User: Which surface does this antibody Fv cover on its target, a carrier domain-containing protein from Campylobacterales?

Target: MKNKIQERIIQTLQSTADEYEVEELKTANENTKLYNGFGGCLDSLALVSLVADLEELLSEEFDKEVILADEKMMSARNSPFKDVESLTEYIVKKLQEQE

Starting antibody: VH: EVQLVESGGGLVKPGGSLRLSCAASGFDFDDDYLHWVRQTPEKRLEWVATIRWYDGRTYFPDSVKGRFTISRDNAKNSLYLQMNSLRAEDTAVYYCARFDWDFLDILEYGDAVWGQGTTVTVSS VL: DIVMTQTPLSLSVTPGQPASISCKSSQRLSPSPLYNLFNWYLQKPGQSPQLLIYYVSKRASGVPDRFSGSGSGTDFTLKISRVEAEDVGVYYCMQMRGSKRTFGGGTKVEIK

The predicted pose of the binder on its target:
Amino acid sequence: MKNKIQERIIQTLQSTADEYEVEELKTANENTKLYNGFGGCLDSLALVSLVADLEELLSEEFDKEVILADEKMMSARNSPFKDVESLTEYIVKKLQEQE
Amino acid sequence: EVQLVESGGGLVKPGGSLRLSCAASGFDFDDDYLHWVRQTPEKRLEWVATIRWYDGRTYFPDSVKGRFTISRDNAKNSLYLQMNSLRAEDTAVYYCARFDWDFLDILEYGDAVWGQGTTVTVSS
Amino acid sequence: DIVMTQTPLSLSVTPGQPASISCKSSQRLSPSPLYNLFNWYLQKPGQSPQLLIYYVSKRASGVPDRFSGSGSGTDFTLKISRVEAEDVGVYYCMQMRGSKRTFGGGTKVEIK
């Protein structure tokens, strides 16, 4: 599950690179930083769009409604938007809680 | 008291160029987006350009990409839309607008502001 | 690009009666109320557009409580519980998912 989720995040970031004109995302890996507040290249609107893209992709893949965003995800000091690895771990935990 | 005032509209022949200006005041530049939105004679609203104020990244729909550019001058607190290779379908009232923010736990969206618009007519 | 389809194209409403405007997106926008991916705007005659509802359901400053927004996924609704003469104009929805913004085609509201 973890490797699959990470692969989906990286795929989504790479498809996003052209839309947001962010070349850094084309070579994304598990260490790629996400939010600009943590040294990444995405602002909060781009991150919300990324989460919406991931919810849609994962909902199709798992044939059920996947809900990732909540108030704590978007407002927490220890936000999962530090890097791809942090987001992966958050999503895996979130999916396990919905079992 | 955010204010946005557009200028530079006028009559232009097809294939011509025009530069629009938007003067901003009362405006925090750190996490804001500024946009150009046009309203066609049929009253449709079409987004045409965005600039992220803090790092200057720009975004455009396919219909104007490569023909329009957006830029800013922080010293003059001003936003510009350079329109090249103008076509009849670019005829519209052009608005400068602020209607989305980089989000935080505390969002104040009540400051969304549109200018009064400047008219661009592309005609032979 | 995400296409926003508004219905109806126009409404003629008796004062004091309710009105409802639908906006459908060609793609899911978000199931979460935390996303700032969908707004409503009103353009009164002779004026610039003004923000009416943001983040699907939140009223902008100075907007009366007779206006309410709801929806999720692809289906969004603006309701006016009692239409007044000052509510005439063209209503537009807009989506903000991704780097692009697209508007609905507009719904003209007039008084009978």

Expert: It covers a partly hydrophobic helical face and the neighboring loops, bordered by acidic residues. All structures and binding effects here are computed, not measured. Numbering runs sequentially along each chain.

User: How does light-chain L34P/Y35L fare against the starting antibody?

Expert: It is predicted to fare better and becomes the parent sequence. Light-chain Leu35 keeps the tyrosine's packing against target Val48, Val51, Ala69 and Met74, but not its hydrogen bond to Glu55. Position 34 gives up contact with target Asp70 and Glu71. Leucine plausibly suits this nonpolar patch, though neither substitution is tested alone.

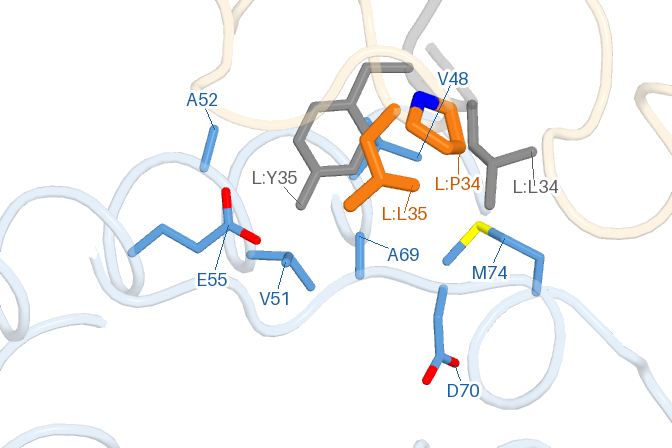
Light-chain L34P/Y35L near target Val48, Val51 and Met74, with old side chains gray, new ones orange and target residues blue. Each close-up shows one of several predicted models, with close polar atoms joined by dashes; the text goes by what most predictions agree on, which may be fewer bonds.

User: Would you keep or drop heavy-chain L104F/light-chain K100R?

Expert: Drop it; predicted binding suffers. Heavy-chain Phe104 still meets target Tyr35 but trades Met74 for Phe81. Light-chain Arg100 makes no lasting contact, and neighboring Ser99 loses a hydrogen bond to the target's Glu19 backbone, a possible cost.

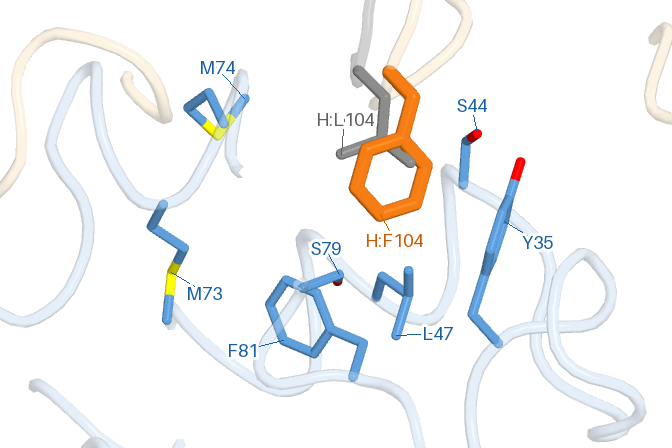
Heavy-chain L104F with target Tyr35, Met74 and Phe81.

User: Which direction does binding move with heavy-chain R52N/light-chain G98V?

Expert: Sharply downward, in the prediction. Heavy-chain Arg52's salt bridge to target Asp43 and hydrogen bond to the Cys41 backbone give way to a hydrogen bond with Asp43. Light-chain Val98 adds packing against target Tyr20 and Ser49, while heavy-chain Tyr59 leaves Tyr20. The valine may unsettle its neighbors.

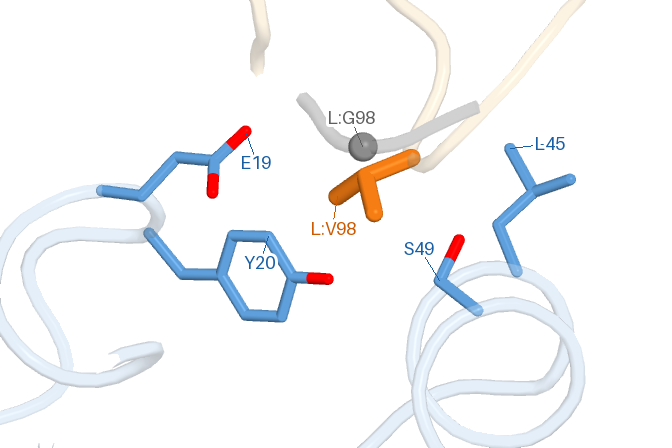
Light-chain G98V with target Tyr20 and Ser49.

User: How does heavy-chain R52N/L104F compare with the parent sequence?

Expert: It is predicted to fare better, and both substitutions carry forward. Heavy-chain Asn52 forfeits the salt bridge, but Phe104 extends leucine's contacts with target Tyr35 and Met74 to Phe38, Ser75, Ala76 and Ser79. Heavy-chain Tyr33 gains hydrogen bonds to the target backbone at Ser44 and Leu45. The ring may fill the loop surface better. Each substitution also appears in a losing mutant, so its partner seems to matter.

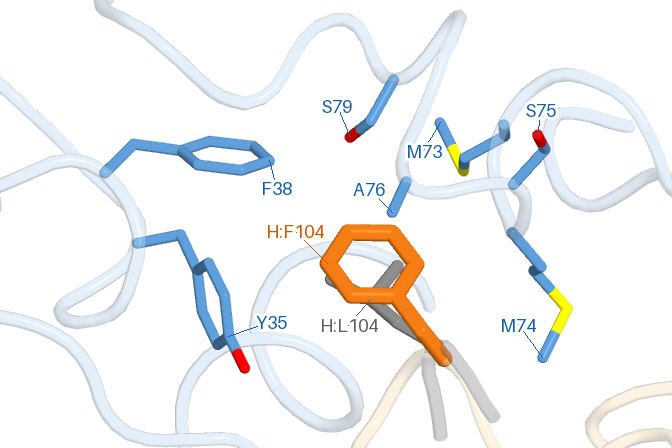
Heavy-chain L104F with target Tyr35, Phe38 and Met74.

User: Is heavy-chain W101F/light-chain G98V one to keep?

Expert: No; modelled binding weakens. Heavy-chain Phe101 rests against target Ser44, Leu45 and Val48, where tryptophan only grazes Ser44, but heavy-chain Tyr33 and Tyr59 lose packing on that stretch. Light-chain Val98 merely brushes target Ser49. Both G98V mutants lose, suggesting that this loop prefers a small, flexible glycine.

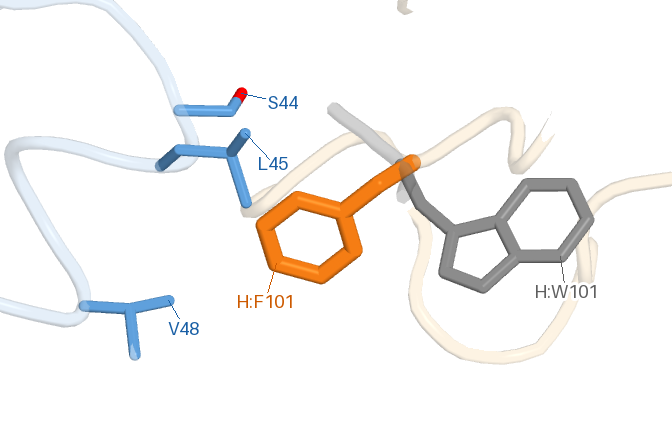
Heavy-chain W101F with target Ser44, Leu45 and Val48.

User: Which way does binding go with heavy-chain I106P/light-chain S99R?

Expert: Steeply downward, as computed. Heavy-chain Pro106 retains contact with target Met74. Light-chain Arg99 gains a salt bridge to target Glu19 but loses serine's hydrogen bonds to Glu19 and Tyr20. Charge pairing may not repay that close fit, and proline could also strain its loop.

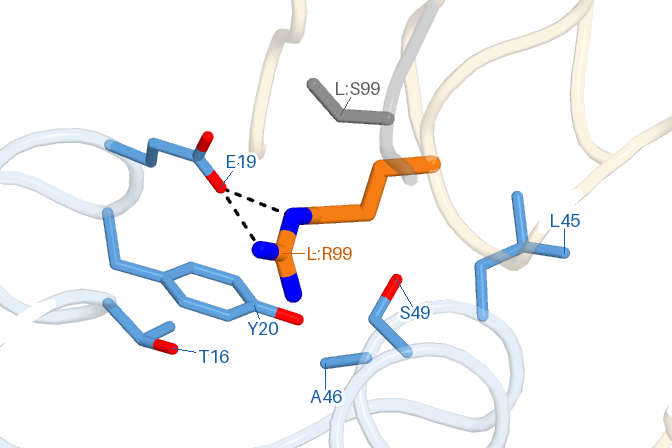
Light-chain S99R with target Glu19, Tyr20 and Leu45.

User: How does light-chain S99R/K100R fare?

Expert: It is predicted to fare worse. Light-chain Arg99 now pairs with target Asp43 and lies against Leu45, while position 100 stays unengaged. Serine's bonds to target Glu19 and Tyr20 again disappear, a plausible cause in both S99R mutants.

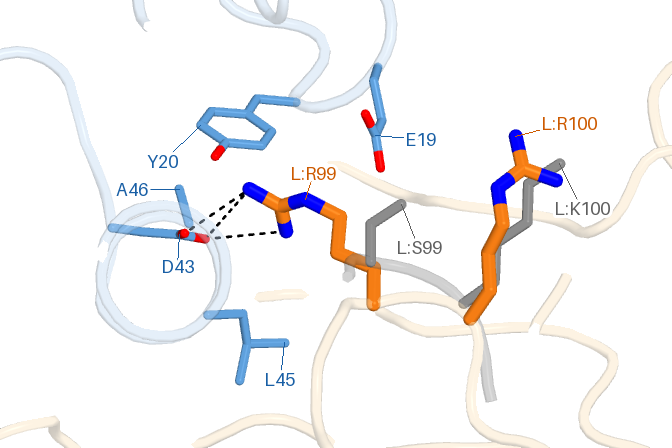
Light-chain S99R/K100R with target Glu19, Asp43 and Leu45.

User: Would you keep heavy-chain Y54N/L107S?

Expert: Drop it; expected binding falls. Heavy-chain Tyr54 lies against target Asn36, and heavy-chain Leu107 against target Glu71 and Met74. The smaller, polar replacements hold none of these contacts, probably for lack of reach.

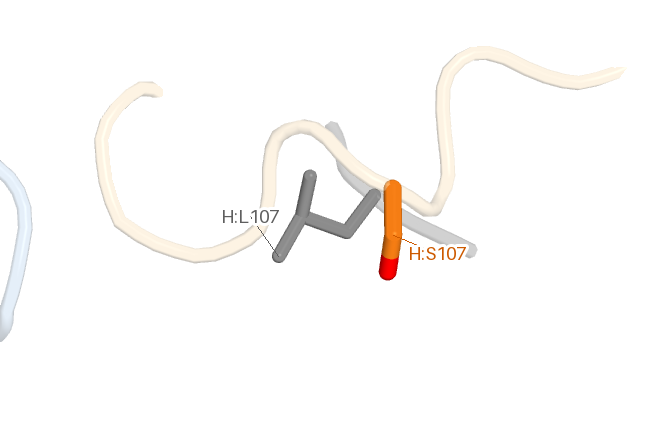
Heavy-chain L107S, with the old binder overlaid on the new pose and no target residue close enough to draw.

User: Where does binding move with light-chain L29V/S30D?

Expert: Far downward, in the model. The original residues only skim target Ala52 and Glu55, and losing such faint contacts hardly explains the drop. Light-chain Ser99 also loses its backbone hydrogen bonds, and aspartate may be unwelcome near an acidic surface.

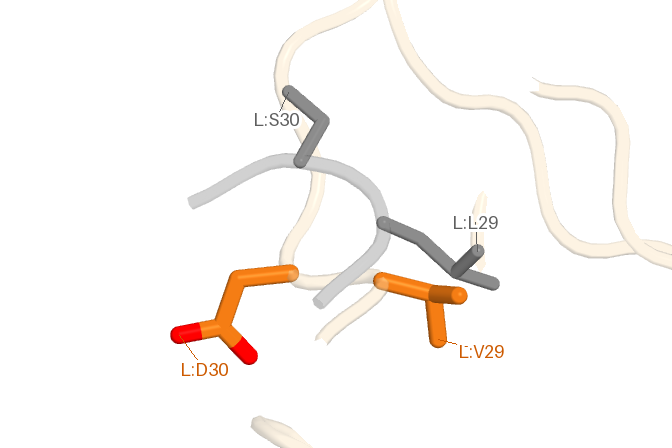
Light-chain L29V/S30D, with the old binder overlaid on the new pose and no target residue within drawing range.

User: How does heavy-chain F104W/light-chain P34W compare?

Expert: Its predicted binding is worse. Heavy-chain Trp104 hydrogen-bonds to target Tyr35 and reaches Phe81, but abandons Phe38, Met74 and nearby loop residues. Light-chain Trp34 adds target Asp70 and Glu71 to proline's contacts with Ala69 and Met74. The larger rings may fit less well overall.

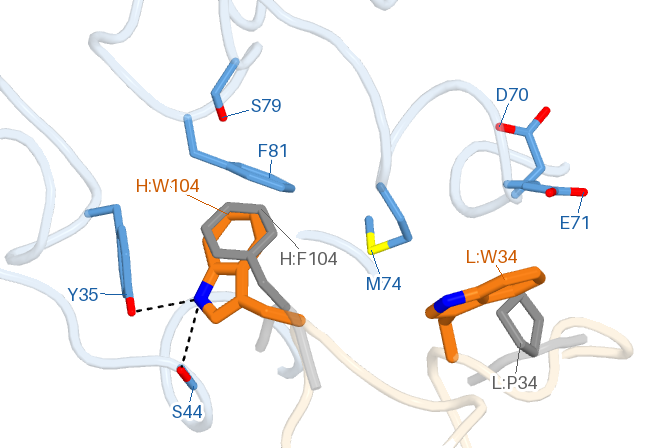
Heavy-chain F104W/light-chain P34W with target Tyr35, Asp70, Met74 and Phe81.

User: Keep or drop heavy-chain Y54W/light-chain S32N?

Expert: Drop it; computed binding suffers. Heavy-chain Trp54 only grazes target Asn36, where tyrosine packs. Light-chain Asn32 exchanges serine's hydrogen bond to target Glu55 for contact with Ile67, a poor partner for an amide. Either loss could matter.

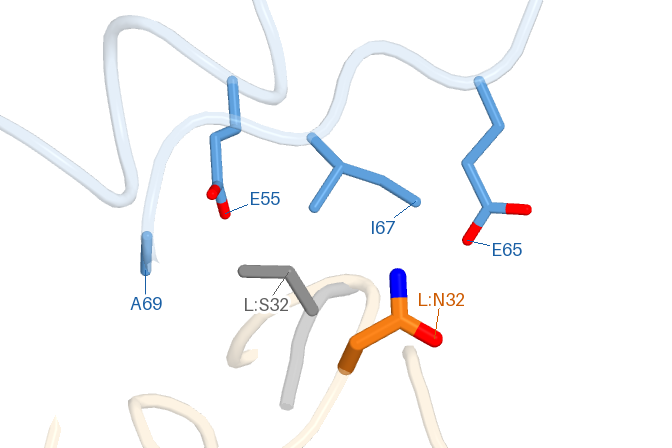
Light-chain S32N with target Glu55 and Ile67.

User: Which direction does heavy-chain N52G/L107V take binding?

Expert: Downward, by prediction. Heavy-chain Gly52 loses a faint contact with target Asp43, and Val107 no longer holds target Glu71 or Met74. As with serine there, a side chain shorter than leucine seems insufficient.

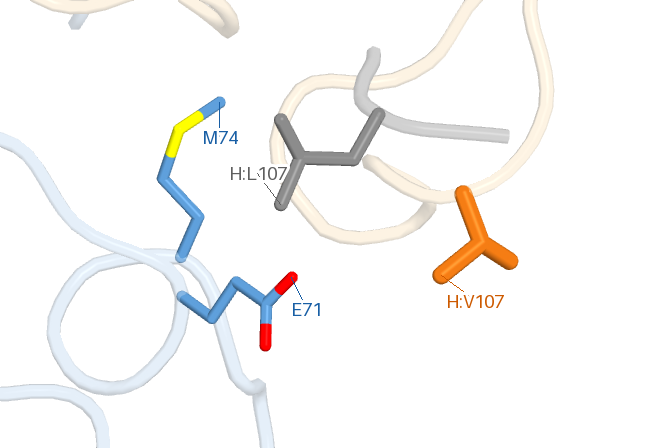
Heavy-chain L107V with target Glu71 and Met74.

User: How does heavy-chain Y33V/light-chain P31I fare?

Expert: Far worse, as modelled. Heavy-chain Tyr33 hydrogen-bonds to target Asp43 and the backbone of Ser44 and Leu45, whereas valine, short and without a hydroxyl, just brushes Leu45. Light-chain Ile31 firms up a marginal contact with target Glu65, probably too little to compensate.

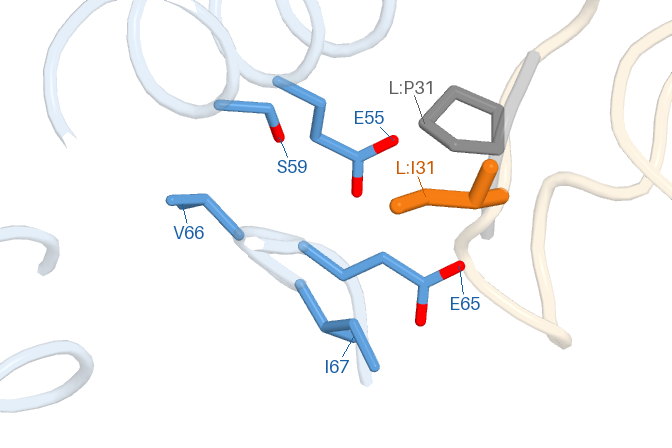
Light-chain P31I with target Glu55 and Glu65.

User: Would you keep heavy-chain Y54Q/Y59H?

Expert: Drop it; predicted binding suffers badly. Heavy-chain Gln54 lets go of target Asn36. Heavy-chain Tyr59 lies against target Tyr20, Asp43 and Leu45 and hydrogen-bonds to Asp43, while histidine scarcely reaches the latter two. Light-chain Ser99 also loses hydrogen bonds, so the disturbance appears to span both chains.

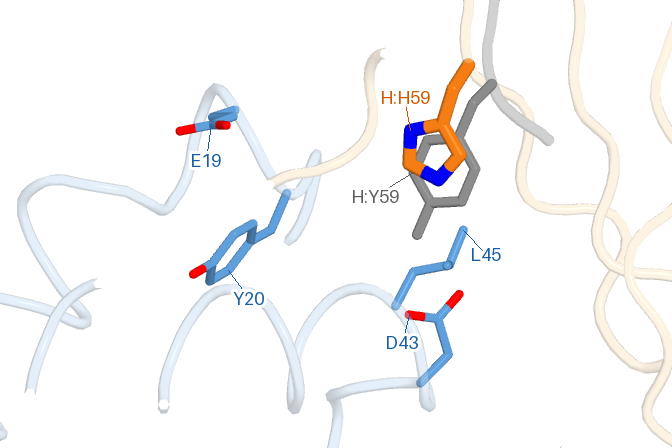
Heavy-chain Y59H with target Tyr20, Asp43 and Leu45.

User: Which way does binding move with light-chain S32K/L37Y?

Expert: Strongly downward, in the prediction. Light-chain Lys32 loses serine's bond to target Glu55 without forming a salt bridge, and light-chain Tyr37 loosens leucine's contact with target Val48. The antibody shifts, perhaps to accommodate the bulk, and heavy-chain Asp102 and Phe103 lose hydrogen bonds to the target.

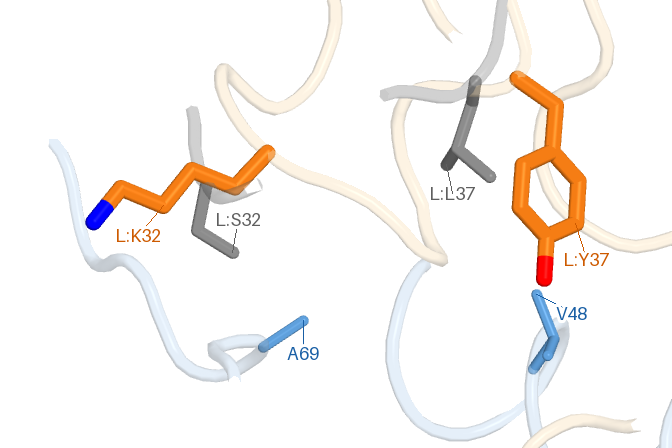
Light-chain S32K/L37Y with target Val48 and Ala69, the old binder overlaid on the new pose.

User: Which design is best overall?

Expert: The one with light-chain L34P/Y35L and heavy-chain R52N/L104F. It is predicted to bind far better than the start, with moderate confidence in its modelled interface.

Final antibody: VH: EVQLVESGGGLVKPGGSLRLSCAASGFDFDDDYLHWVRQTPEKRLEWVATINWYDGRTYFPDSVKGRFTISRDNAKNSLYLQMNSLRAEDTAVYYCARFDWDFFDILEYGDAVWGQGTTVTVSS VL: DIVMTQTPLSLSVTPGQPASISCKSSQRLSPSPPLNLFNWYLQKPGQSPQLLIYYVSKRASGVPDRFSGSGSGTDFTLKISRVEAEDVGVYYCMQMRGSKRTFGGGTKVEIK

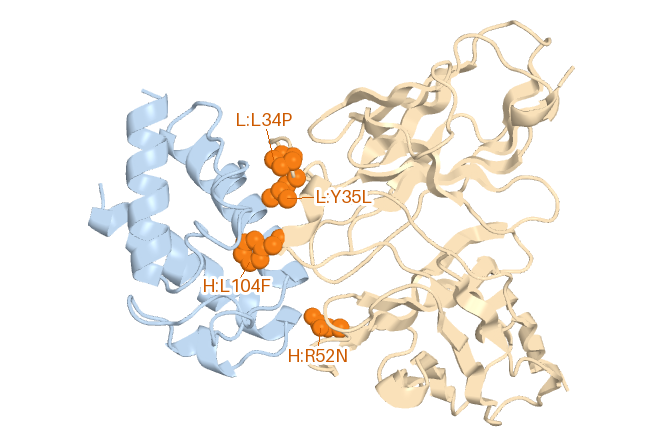
The final complex, with the target pale blue, the binder pale orange and substituted side chains as orange spheres.

User: What does this target want from a binder?

Expert: The predictions favor well-fitted hydrophobic side chains around target Val48 and Met74: heavy-chain Phe103, Phe104, Ile106 and Leu107, and light-chain Pro34, Leu35 and Leu37. They favor tyrosines at heavy-chain 33 and 59, which both pack and hydrogen-bond along target Asp43 to Leu45, and at heavy-chain 54 against target Asn36.

At the acidic border, they favor small hydrogen-bonding residues, light-chain Ser32 and Ser99, while light-chain Arg97, never varied, pairs with target Asp53 and Glu56. They disfavor replacing those serines with long cations, shortening heavy-chain Leu107, adding acid at light-chain 30, or enlarging light-chain Leu37 or Gly98. Because the substitutions come in pairs, each single-position preference remains an inference.